Student: The target is the CdiI immunity protein domain-containing protein from Actinomycetes, or possibly one domain of it.

Target sequence: MRNRCWAGLGRPGRSALDQVRLFLATLVADASGLDEVRANVARLAEVDPETVERGARALDDLLAAPPADGTLAWLVAWDANTVLDDDTSDTVAAQWLRELAEVLREVLAHVPGLSNKNV

Starting minibinder sequence: NPPPFPPPIQRILDLLDELRRARREFGAGSPEFERRRQELHRRAMDIARRNGINEPQVAFLFQ

In silico complex, binder last:
Amino acid sequence: MRNRCWAGLGRPGRSALDQVRLFLATLVADASGLDEVRANVARLAEVDPETVERGARALDDLLAAPPADGTLAWLVAWDANTVLDDDTSDTVAAQWLRELAEVLREVLAHVPGLSNKNV
Amino acid sequence: NPPPFPPPIQRILDLLDELRRARREFGAGSPEFERRRQELHRRAMDIARRNGINEPQVAFLFQ
């Protein structure tokens, strides 16, 4: 059982795309909005802040080296189950993903110890 | 389109989808939902353990 394939929202070495997809499908898709995402992520950070840190890093990495055209819009629509005003625009999707990353960083800023000191 | 998730991950995500449907159908406070939740939780934890997937994360998702 070598590999921690999941390792929360992704293990070291898994692509940023895969890590973001897992984060969206598990923690975002069933939420009614970013306020509920914040609450859910805050509860996760109480038991596993490293998973939240990796999610925020994966989002930053994905946005810095975006995938093929249409992929960001697809992720938001399908993995995040979120309807945006322009559901075919990677630019609109990227902005929403940046807002999500800020939510994660806000949550991490209120977790004492491990993640805030080293990120 | 992004590639499919690895099979053990996809199996856990499918179980999570079943949980979400059961919550909508039965209601989170019902005995029917709690019975289904416990079954799905057991199955997901077994998959996680066999595949080295983060068990606390999976437990969090199925509570």
């Amino acid at each position: 059982m070598r590999n921690r394939c999941w390792a929360g929202l992704g293990r070291p070495g898994r692509s940023a795309l895969d890590q973001v997809r897992l984060f969206l499908a598990t923690l975002v898709a069933d939420a009614s909005g970013l306020d509920e995402v914040r609450a859910n992520v805050a509860r996760l950070a109480e038991v596993d802040p490293e998973t939240v840190e990796r999610g925020a890093r994966a989002l930053d990495d994905l946005l810095a080296a975006p995938p093929a055209d249409g992929t960001l819009a697809w992720l938001v629509a399908w993995d995040a189950n979120t309807v945006l005003d322009d559901d075919t625009s990677d630019t609109v999707a990227a902005q929403w993903l940046r807002e999500l990353a800020e939510v994660l960083r806000e949550v991490l800023a209120h977790v004492p110890g491990l993640s805030n000191k080293n990120v | 389109n992004p590639p499919p998730f690895p099979p053990p991950i996809q199996r856990i995500l499918d179980l999570l989808d079943e949980l979400r449907r059961a919550r909508r159908e039965f209601g989170a406070g019902s005995p029917e939902f709690e019975r289904r939740r416990q079954e799905l939780h057991r199955r997901a934890m077994d998959i996680a353990r066999r595949n080295g997937i983060n068990e606390p994360q999976v437990a969090f998702l199925f509570q």

Tutor: All the structures and binding effects here are predictions from computer models, not measurements.

Student: Would mutating the binder's proline 3 to valine make it a stronger or a weaker candidate?

Tutor: Neither; it is predicted to be equivalent, so the starting design remains the running best. This loop residue hydrogen-bonds to the target's Arg21 through its backbone, which valine does just as proline did.

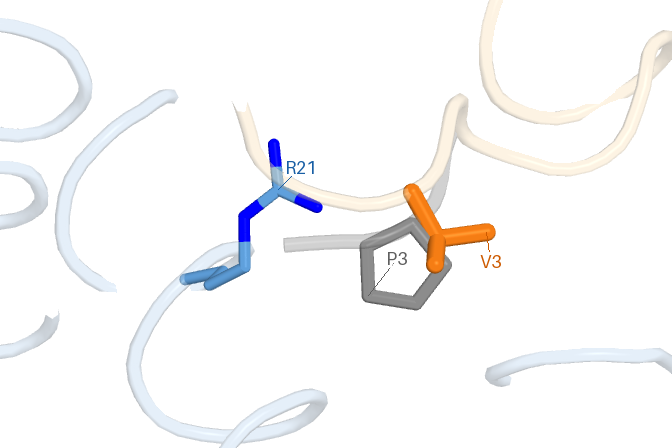
Proline 3 to valine beside the target's Arg21, with the old side chain gray, the new one orange and target residues blue. Only one of the repeated predictions is pictured each time, with dashes for its possible hydrogen bonds; the text goes by what most predictions agree on, which may be fewer bonds.

Student: Does the asparagine 54 to aspartate variant retain less affinity than the running best?

Tutor: No, it is predicted to retain about the same. The binder's Asn54, in a loop, only grazes the target's Trp6, Ala7, Gly8 and Asp48. Aspartate settles against Ala7, to no evident benefit.

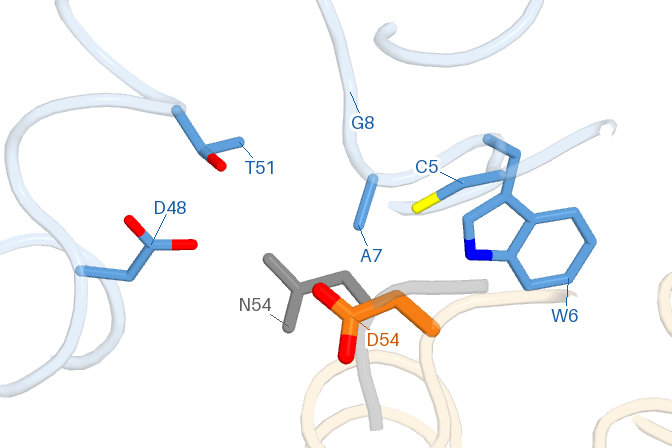
Asparagine 54 to aspartate, with the target's Trp6, Ala7, Gly8 and Asp48.

Student: Does asparagine 54 to tryptophan make a better or a worse binder?

Tutor: Neither; predicted binding stays comparable. Even this large ring just skims the target's Ala7, Gly8 and Arg11, which suggests it finds no pocket to fill.

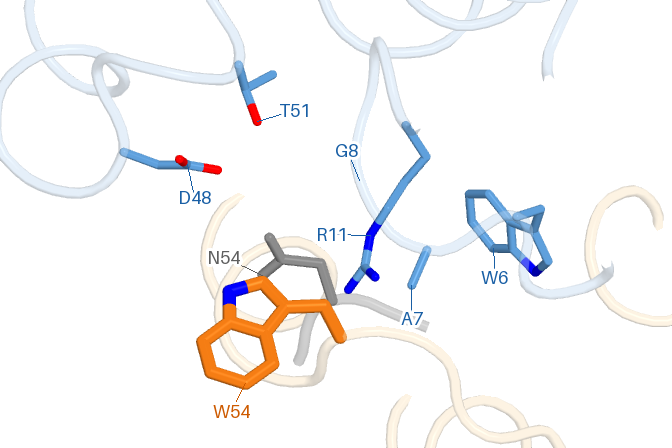
Asparagine 54 to tryptophan, with the target's Ala7, Gly8 and Arg11.

Student: Is the binder improved by isoleucine 9 to lysine?

Tutor: It appears not; predicted binding worsens. Ile9, in the binder's first helix, lies against the target's Trp6, whereas the lysine variant cannot be placed reliably. A charged group is probably unwelcome on this nonpolar surface.

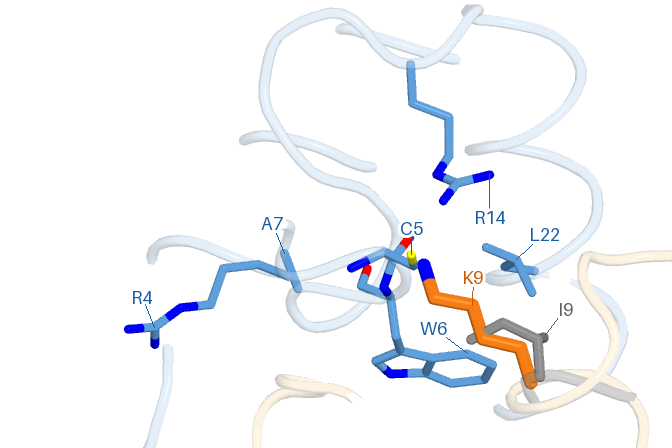
Isoleucine 9 to lysine, laid onto the earlier design's pose, near the target's Trp6 and Leu22.

Student: What happens when the binder carries arginine 50 to lysine?

Tutor: Predicted binding stays level. Neither side chain consistently reaches the target from this spot in the second helix, and the charge is conserved. The binder's Arg20 loses a hydrogen bond to the backbone of the target's Ala25, without apparent cost.

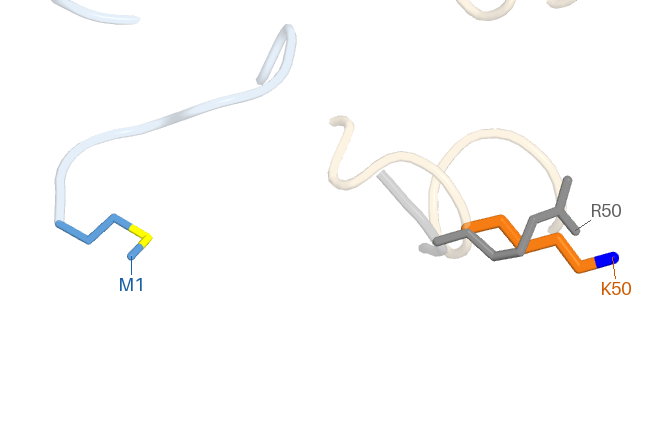
Arginine 50 to lysine, with the target's Met1.

Student: Does glutamine 57 to phenylalanine reduce affinity?

Tutor: No, predicted affinity increases greatly, and this variant becomes the running best. Gln57, in the binder's third helix, rested against the target's Trp6 and Gly8. Phenylalanine keeps Trp6 and extends to Thr26, Leu27, Leu44 and Thr51. That largely hydrophobic patch probably suits an aromatic ring far better than a polar amide. The binder's Asn54 also gains a hydrogen bond to the target's Thr51.

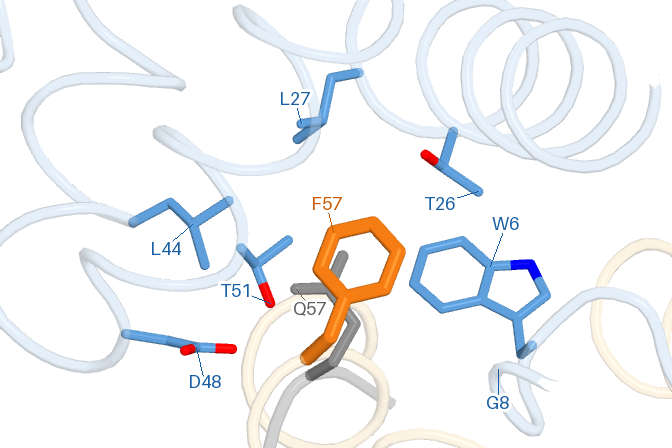
Glutamine 57 to phenylalanine among the target's Trp6, Thr26, Leu27, Leu44 and Thr51.

Student: Would combining asparagine 1 to leucine, leucine 16 to tryptophan and phenylalanine 60 to asparagine give a stronger or a weaker candidate?

Tutor: Much weaker, the prediction says, with no dependable binding arrangement. In the running best, Asn1 touches the target's Trp74, Leu16 its Thr26, and Phe60 its Leu27, Arg43 and Leu44. Crowding at 16 or losing the ring at 60 could be responsible, but this variant cannot separate the causes.

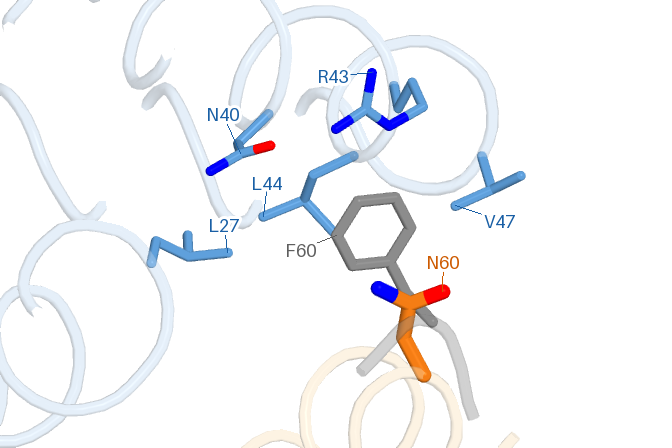
Phenylalanine 60 to asparagine, with the target's Leu27, Arg43 and Leu44.

Student: Does the arginine 20 to tyrosine variant retain less affinity?

Tutor: Yes, it is predicted to retain less. Arg20, in the binder's first helix, forms a salt bridge with the target's Asp30 and a hydrogen bond to the backbone of Thr26. Tyrosine still leans on Asp30 but makes neither bond, so leaving that carboxylate without its positive partner is the likely cost.

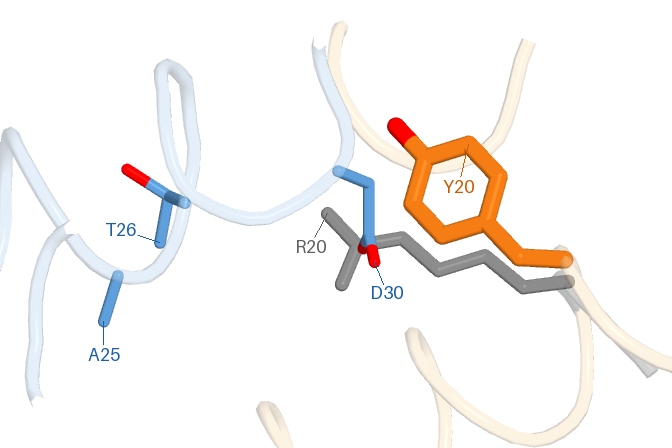
Arginine 20 to tyrosine, with the target's Ala25, Thr26 and Asp30.

Student: Does aspartate 17 to arginine make a better or a worse binder?

Tutor: A worse one, by prediction. Neither residue keeps hold of the target, so direct contacts don't explain it. Elsewhere, the binder's Asn54 loses its hydrogen bond to the target's Asp48, and Phe60 slips off the target's Leu27. The new arginine may repel the binder's own Arg20, a helical turn away.

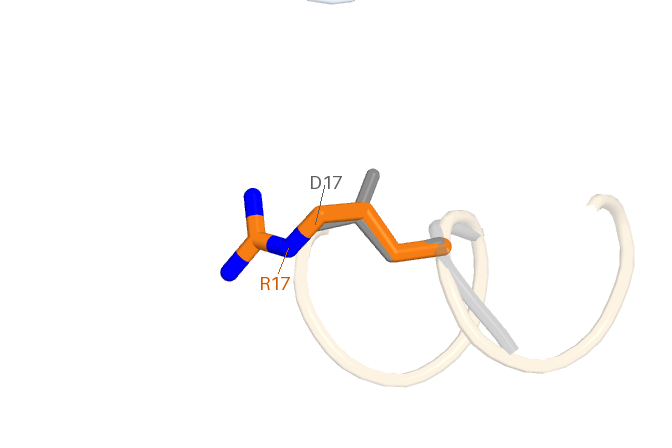
Aspartate 17 to arginine, with no target residue near enough to draw.

Student: Is the binder improved by proline 2 to isoleucine?

Tutor: It appears not; predicted binding is essentially unchanged. Isoleucine keeps this loop position's contacts with the target's Arg21 and Trp74 and adds Thr71. The binder's Pro6 reaches the target's Trp6, but Asn1 and Phe60 let go of its Trp74 and Leu27, respectively, so gains and losses may cancel.

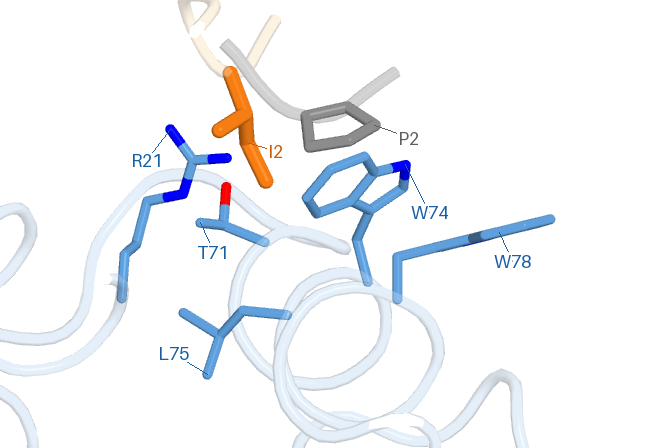
Proline 2 to isoleucine, with the target's Arg21, Thr71 and Trp74.

Student: What happens with proline 2 to isoleucine, asparagine 54 to lysine and phenylalanine 57 to asparagine together?

Tutor: Predicted binding deteriorates. Ile2 behaves as it did alone. Lys54 trades hydrogen bonds to the target's Asp48 and Thr51 for a salt bridge with Asp48. Asn57 hydrogen-bonds to both and still touches Trp6, but abandons Thr26, Leu27 and Leu44. The polar contacts probably fail to replace the buried ring, though the lysine's share is unknown.

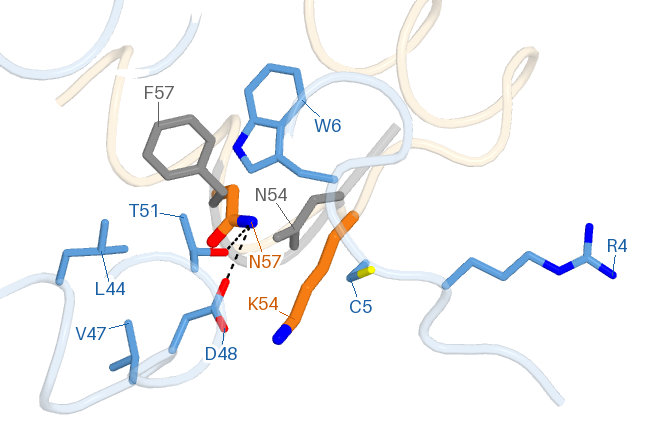
Phenylalanine 57 to asparagine and asparagine 54 to lysine, with the target's Trp6, Leu44, Asp48 and Thr51.

Student: Does phenylalanine 60 to glutamine reduce affinity?

Tutor: Yes, predicted affinity falls sharply, and the complex no longer models convincingly. From the binder's third helix, Phe60 covers the target's Leu27, Arg43 and Leu44. A flexible, polar side chain is presumably a poor substitute against those leucines.

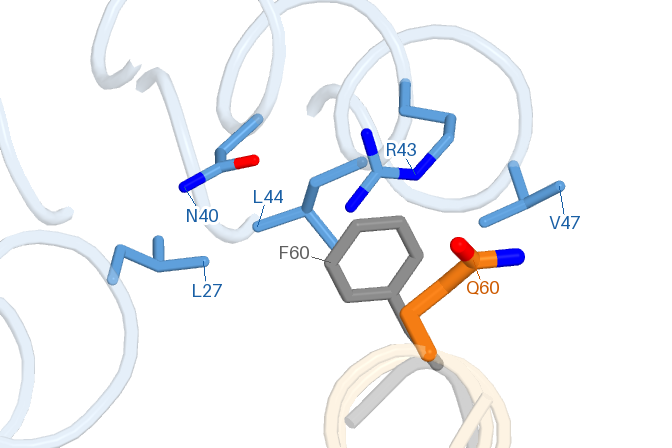
Phenylalanine 60 to glutamine, with the target's Leu27, Arg43 and Leu44.

Student: Would asparagine 1 to proline give a stronger or a weaker candidate?

Tutor: Neither; it is computed to be equivalent. Both residues sit against the target's Trp74. The binder's Asn54 loses its hydrogen bonds to the target's Asp48 and Thr51, and Phe60 its contact with the target's Leu27, suggesting those particular contacts are dispensable.

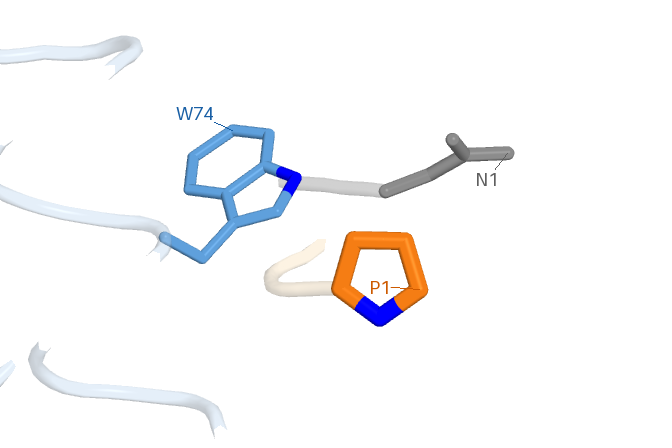
Asparagine 1 to proline beside the target's Trp74.

Student: Does the asparagine 51 to histidine variant retain less affinity?

Tutor: No, about the same is expected. This second-helix position makes no lasting contact with either residue. The binder's Arg24 gains a salt bridge to the target's Asp30 and Phe57 reaches the target's Leu9, while Asn54 and Phe60 shed the same contacts as in the previous variant.

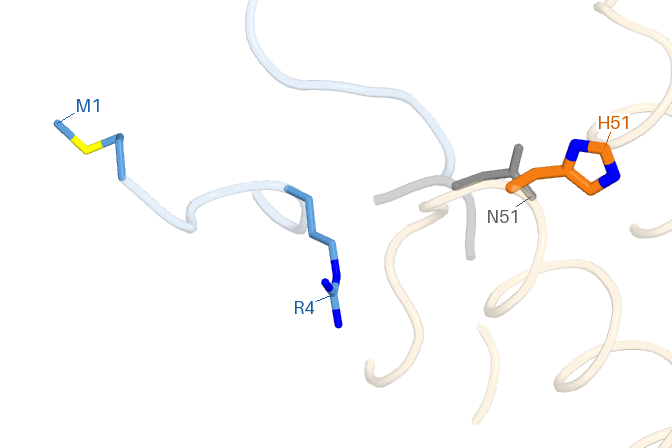
Asparagine 51 to histidine, with the target's Met1 and Arg4.

Student: Does phenylalanine 60 to leucine make a better or a worse binder?

Tutor: A far worse one, as modelled, and its position on the target becomes uncertain. Leucine is hydrophobic yet fares badly, as glutamine did. The surface around the target's Arg43 and Leu44 therefore seems to need the size or flat shape of the ring.

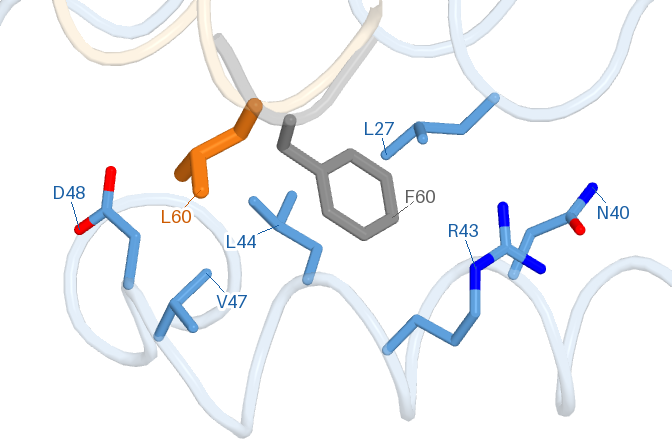
Phenylalanine 60 to leucine, with the target's Leu27, Arg43 and Leu44.

Student: Is the binder improved by isoleucine 53 to phenylalanine?

Tutor: It appears so; predicted binding strengthens, and this becomes the running best, carrying Phe53 and Phe57. The contacts don't explain why. Ile53, in the loop before the third helix, touched the target's Trp6, while phenylalanine has no consistent partner. The binder's Arg24 gains a salt bridge with the target's Asp30, but that also appeared with His51 and brought no net gain.

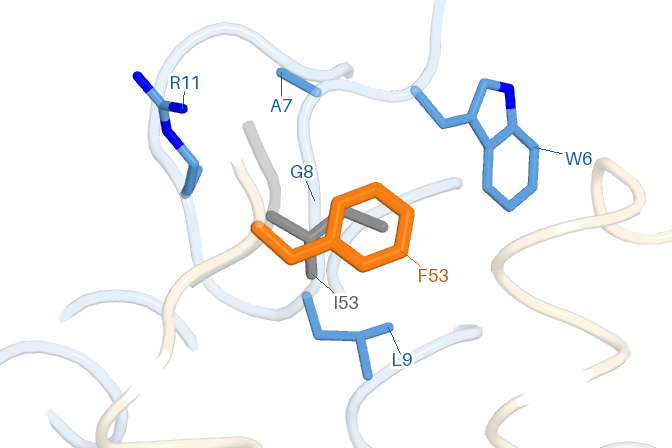
Isoleucine 53 to phenylalanine, with the target's Trp6, Gly8 and Leu9.

Student: What happens with aspartate 17 to arginine, arginine 20 to tyrosine and asparagine 54 to aspartate together?

Tutor: Predicted binding improves greatly, and all three mutations join the running best. Arg17 now forms a salt bridge with the target's Asp30 and hydrogen-bonds to the backbone of Ala25. Tyr20 gives up arginine's bonds but still lies against Asp30. Asp54 loses the hydrogen bonds to the target's Asp48 and Thr51 and sits near Asp48, an unpromising pairing of negative charges. The binder's Leu13 and Phe53 gain contact with the target's Thr26 and Leu9, respectively, while Arg24 loses its bridge and Phe57 leaves the target's Leu27.

Singly, in earlier designs, Arg17 and Tyr20 each hurt and Asp54 was neutral. Plausibly, removing Arg20 frees Arg17 to take over its job, but no single mutation can claim the credit.

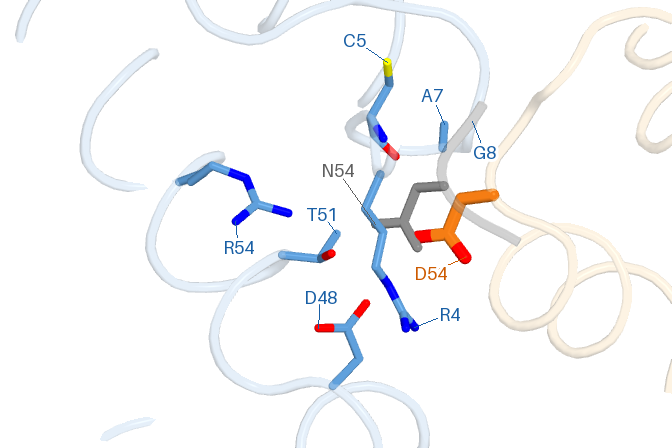
Asparagine 54 to aspartate, with the target's Ala7, Gly8, Asp48 and Thr51.

Student: Does leucine 13 to methionine reduce affinity?

Tutor: Yes, predicted affinity drops steeply. Both side chains meet the target's Ala25 and Thr26 from the first helix, and the binder's Phe53 merely loses touch with the target's Gly8, so the contacts hardly account for the drop. Branched leucine may fit more snugly than flexible methionine.

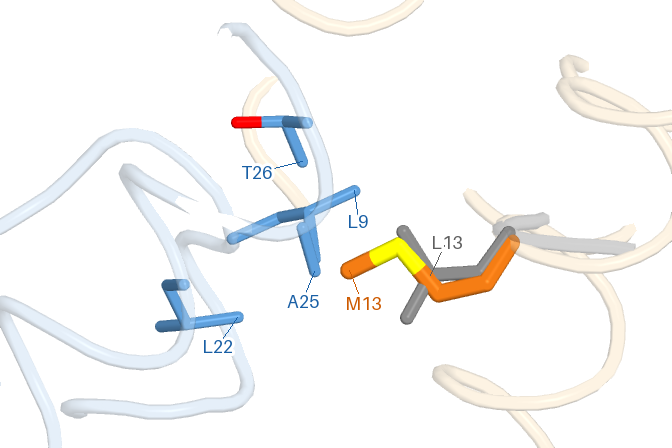
Leucine 13 to methionine, with the target's Leu22, Ala25 and Thr26.

Student: Would asparagine 1 to phenylalanine, phenylalanine 5 to asparagine and leucine 16 to isoleucine together give a stronger or a weaker candidate?

Tutor: Far weaker, by prediction, with no trustworthy placement on the target. In the running best, Asn1 hydrogen-bonds to the target's Trp74, Phe5 covers its Arg21, Leu22 and Ala25, and Leu16 meets its Thr26. Losing the ring at 5 is a reasonable suspect, but none of these mutations is tested alone.

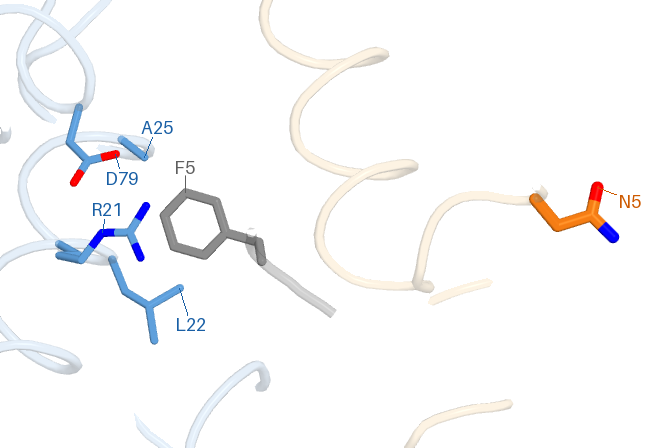
Phenylalanine 5 to asparagine, laid onto the earlier design's pose, with the target's Arg21, Leu22 and Ala25.

Student: Which design is best overall, and what does this target want?

Tutor: The best carries aspartate 17 to arginine, arginine 20 to tyrosine, isoleucine 53 to phenylalanine, asparagine 54 to aspartate and glutamine 57 to phenylalanine. Its interface is modelled with confidence, and it is predicted to bind far better than the start.

Final sequence: NPPPFPPPIQRILDLLRELYRARREFGAGSPEFERRRQELHRRAMDIARRNGFDEPFVAFLFQ

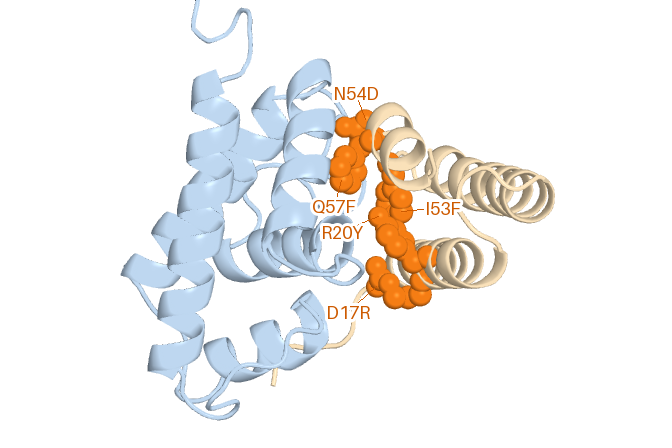
The final complex, with the target pale blue, the binder pale orange and side chains that differ from the start as orange spheres.

Tutor: The predictions favor phenylalanines at binder positions 57 and 60, covering the target's Thr26, Arg43, Leu44 and Thr51. Along the first helix, they favor nonpolar Ile9 against the target's Leu9 and Leu22, and Leu13 against its Ala25 and Thr26. The target's Asp30 seems to want an arginine partner, best supplied by Arg17 alongside Tyr20. Phe53 is favored for less clear reasons, and Phe5 and Leu16 look worth keeping, though their evidence comes only from combined mutations.

Binder positions 1, 2, 3, 50, 51 and 54 tolerate the substitutions tried singly. The predictions argue against polar residues at 57 or 60, leucine at 60, lysine at 9, methionine at 13, and making either the Arg17 or the Tyr20 mutation without the other.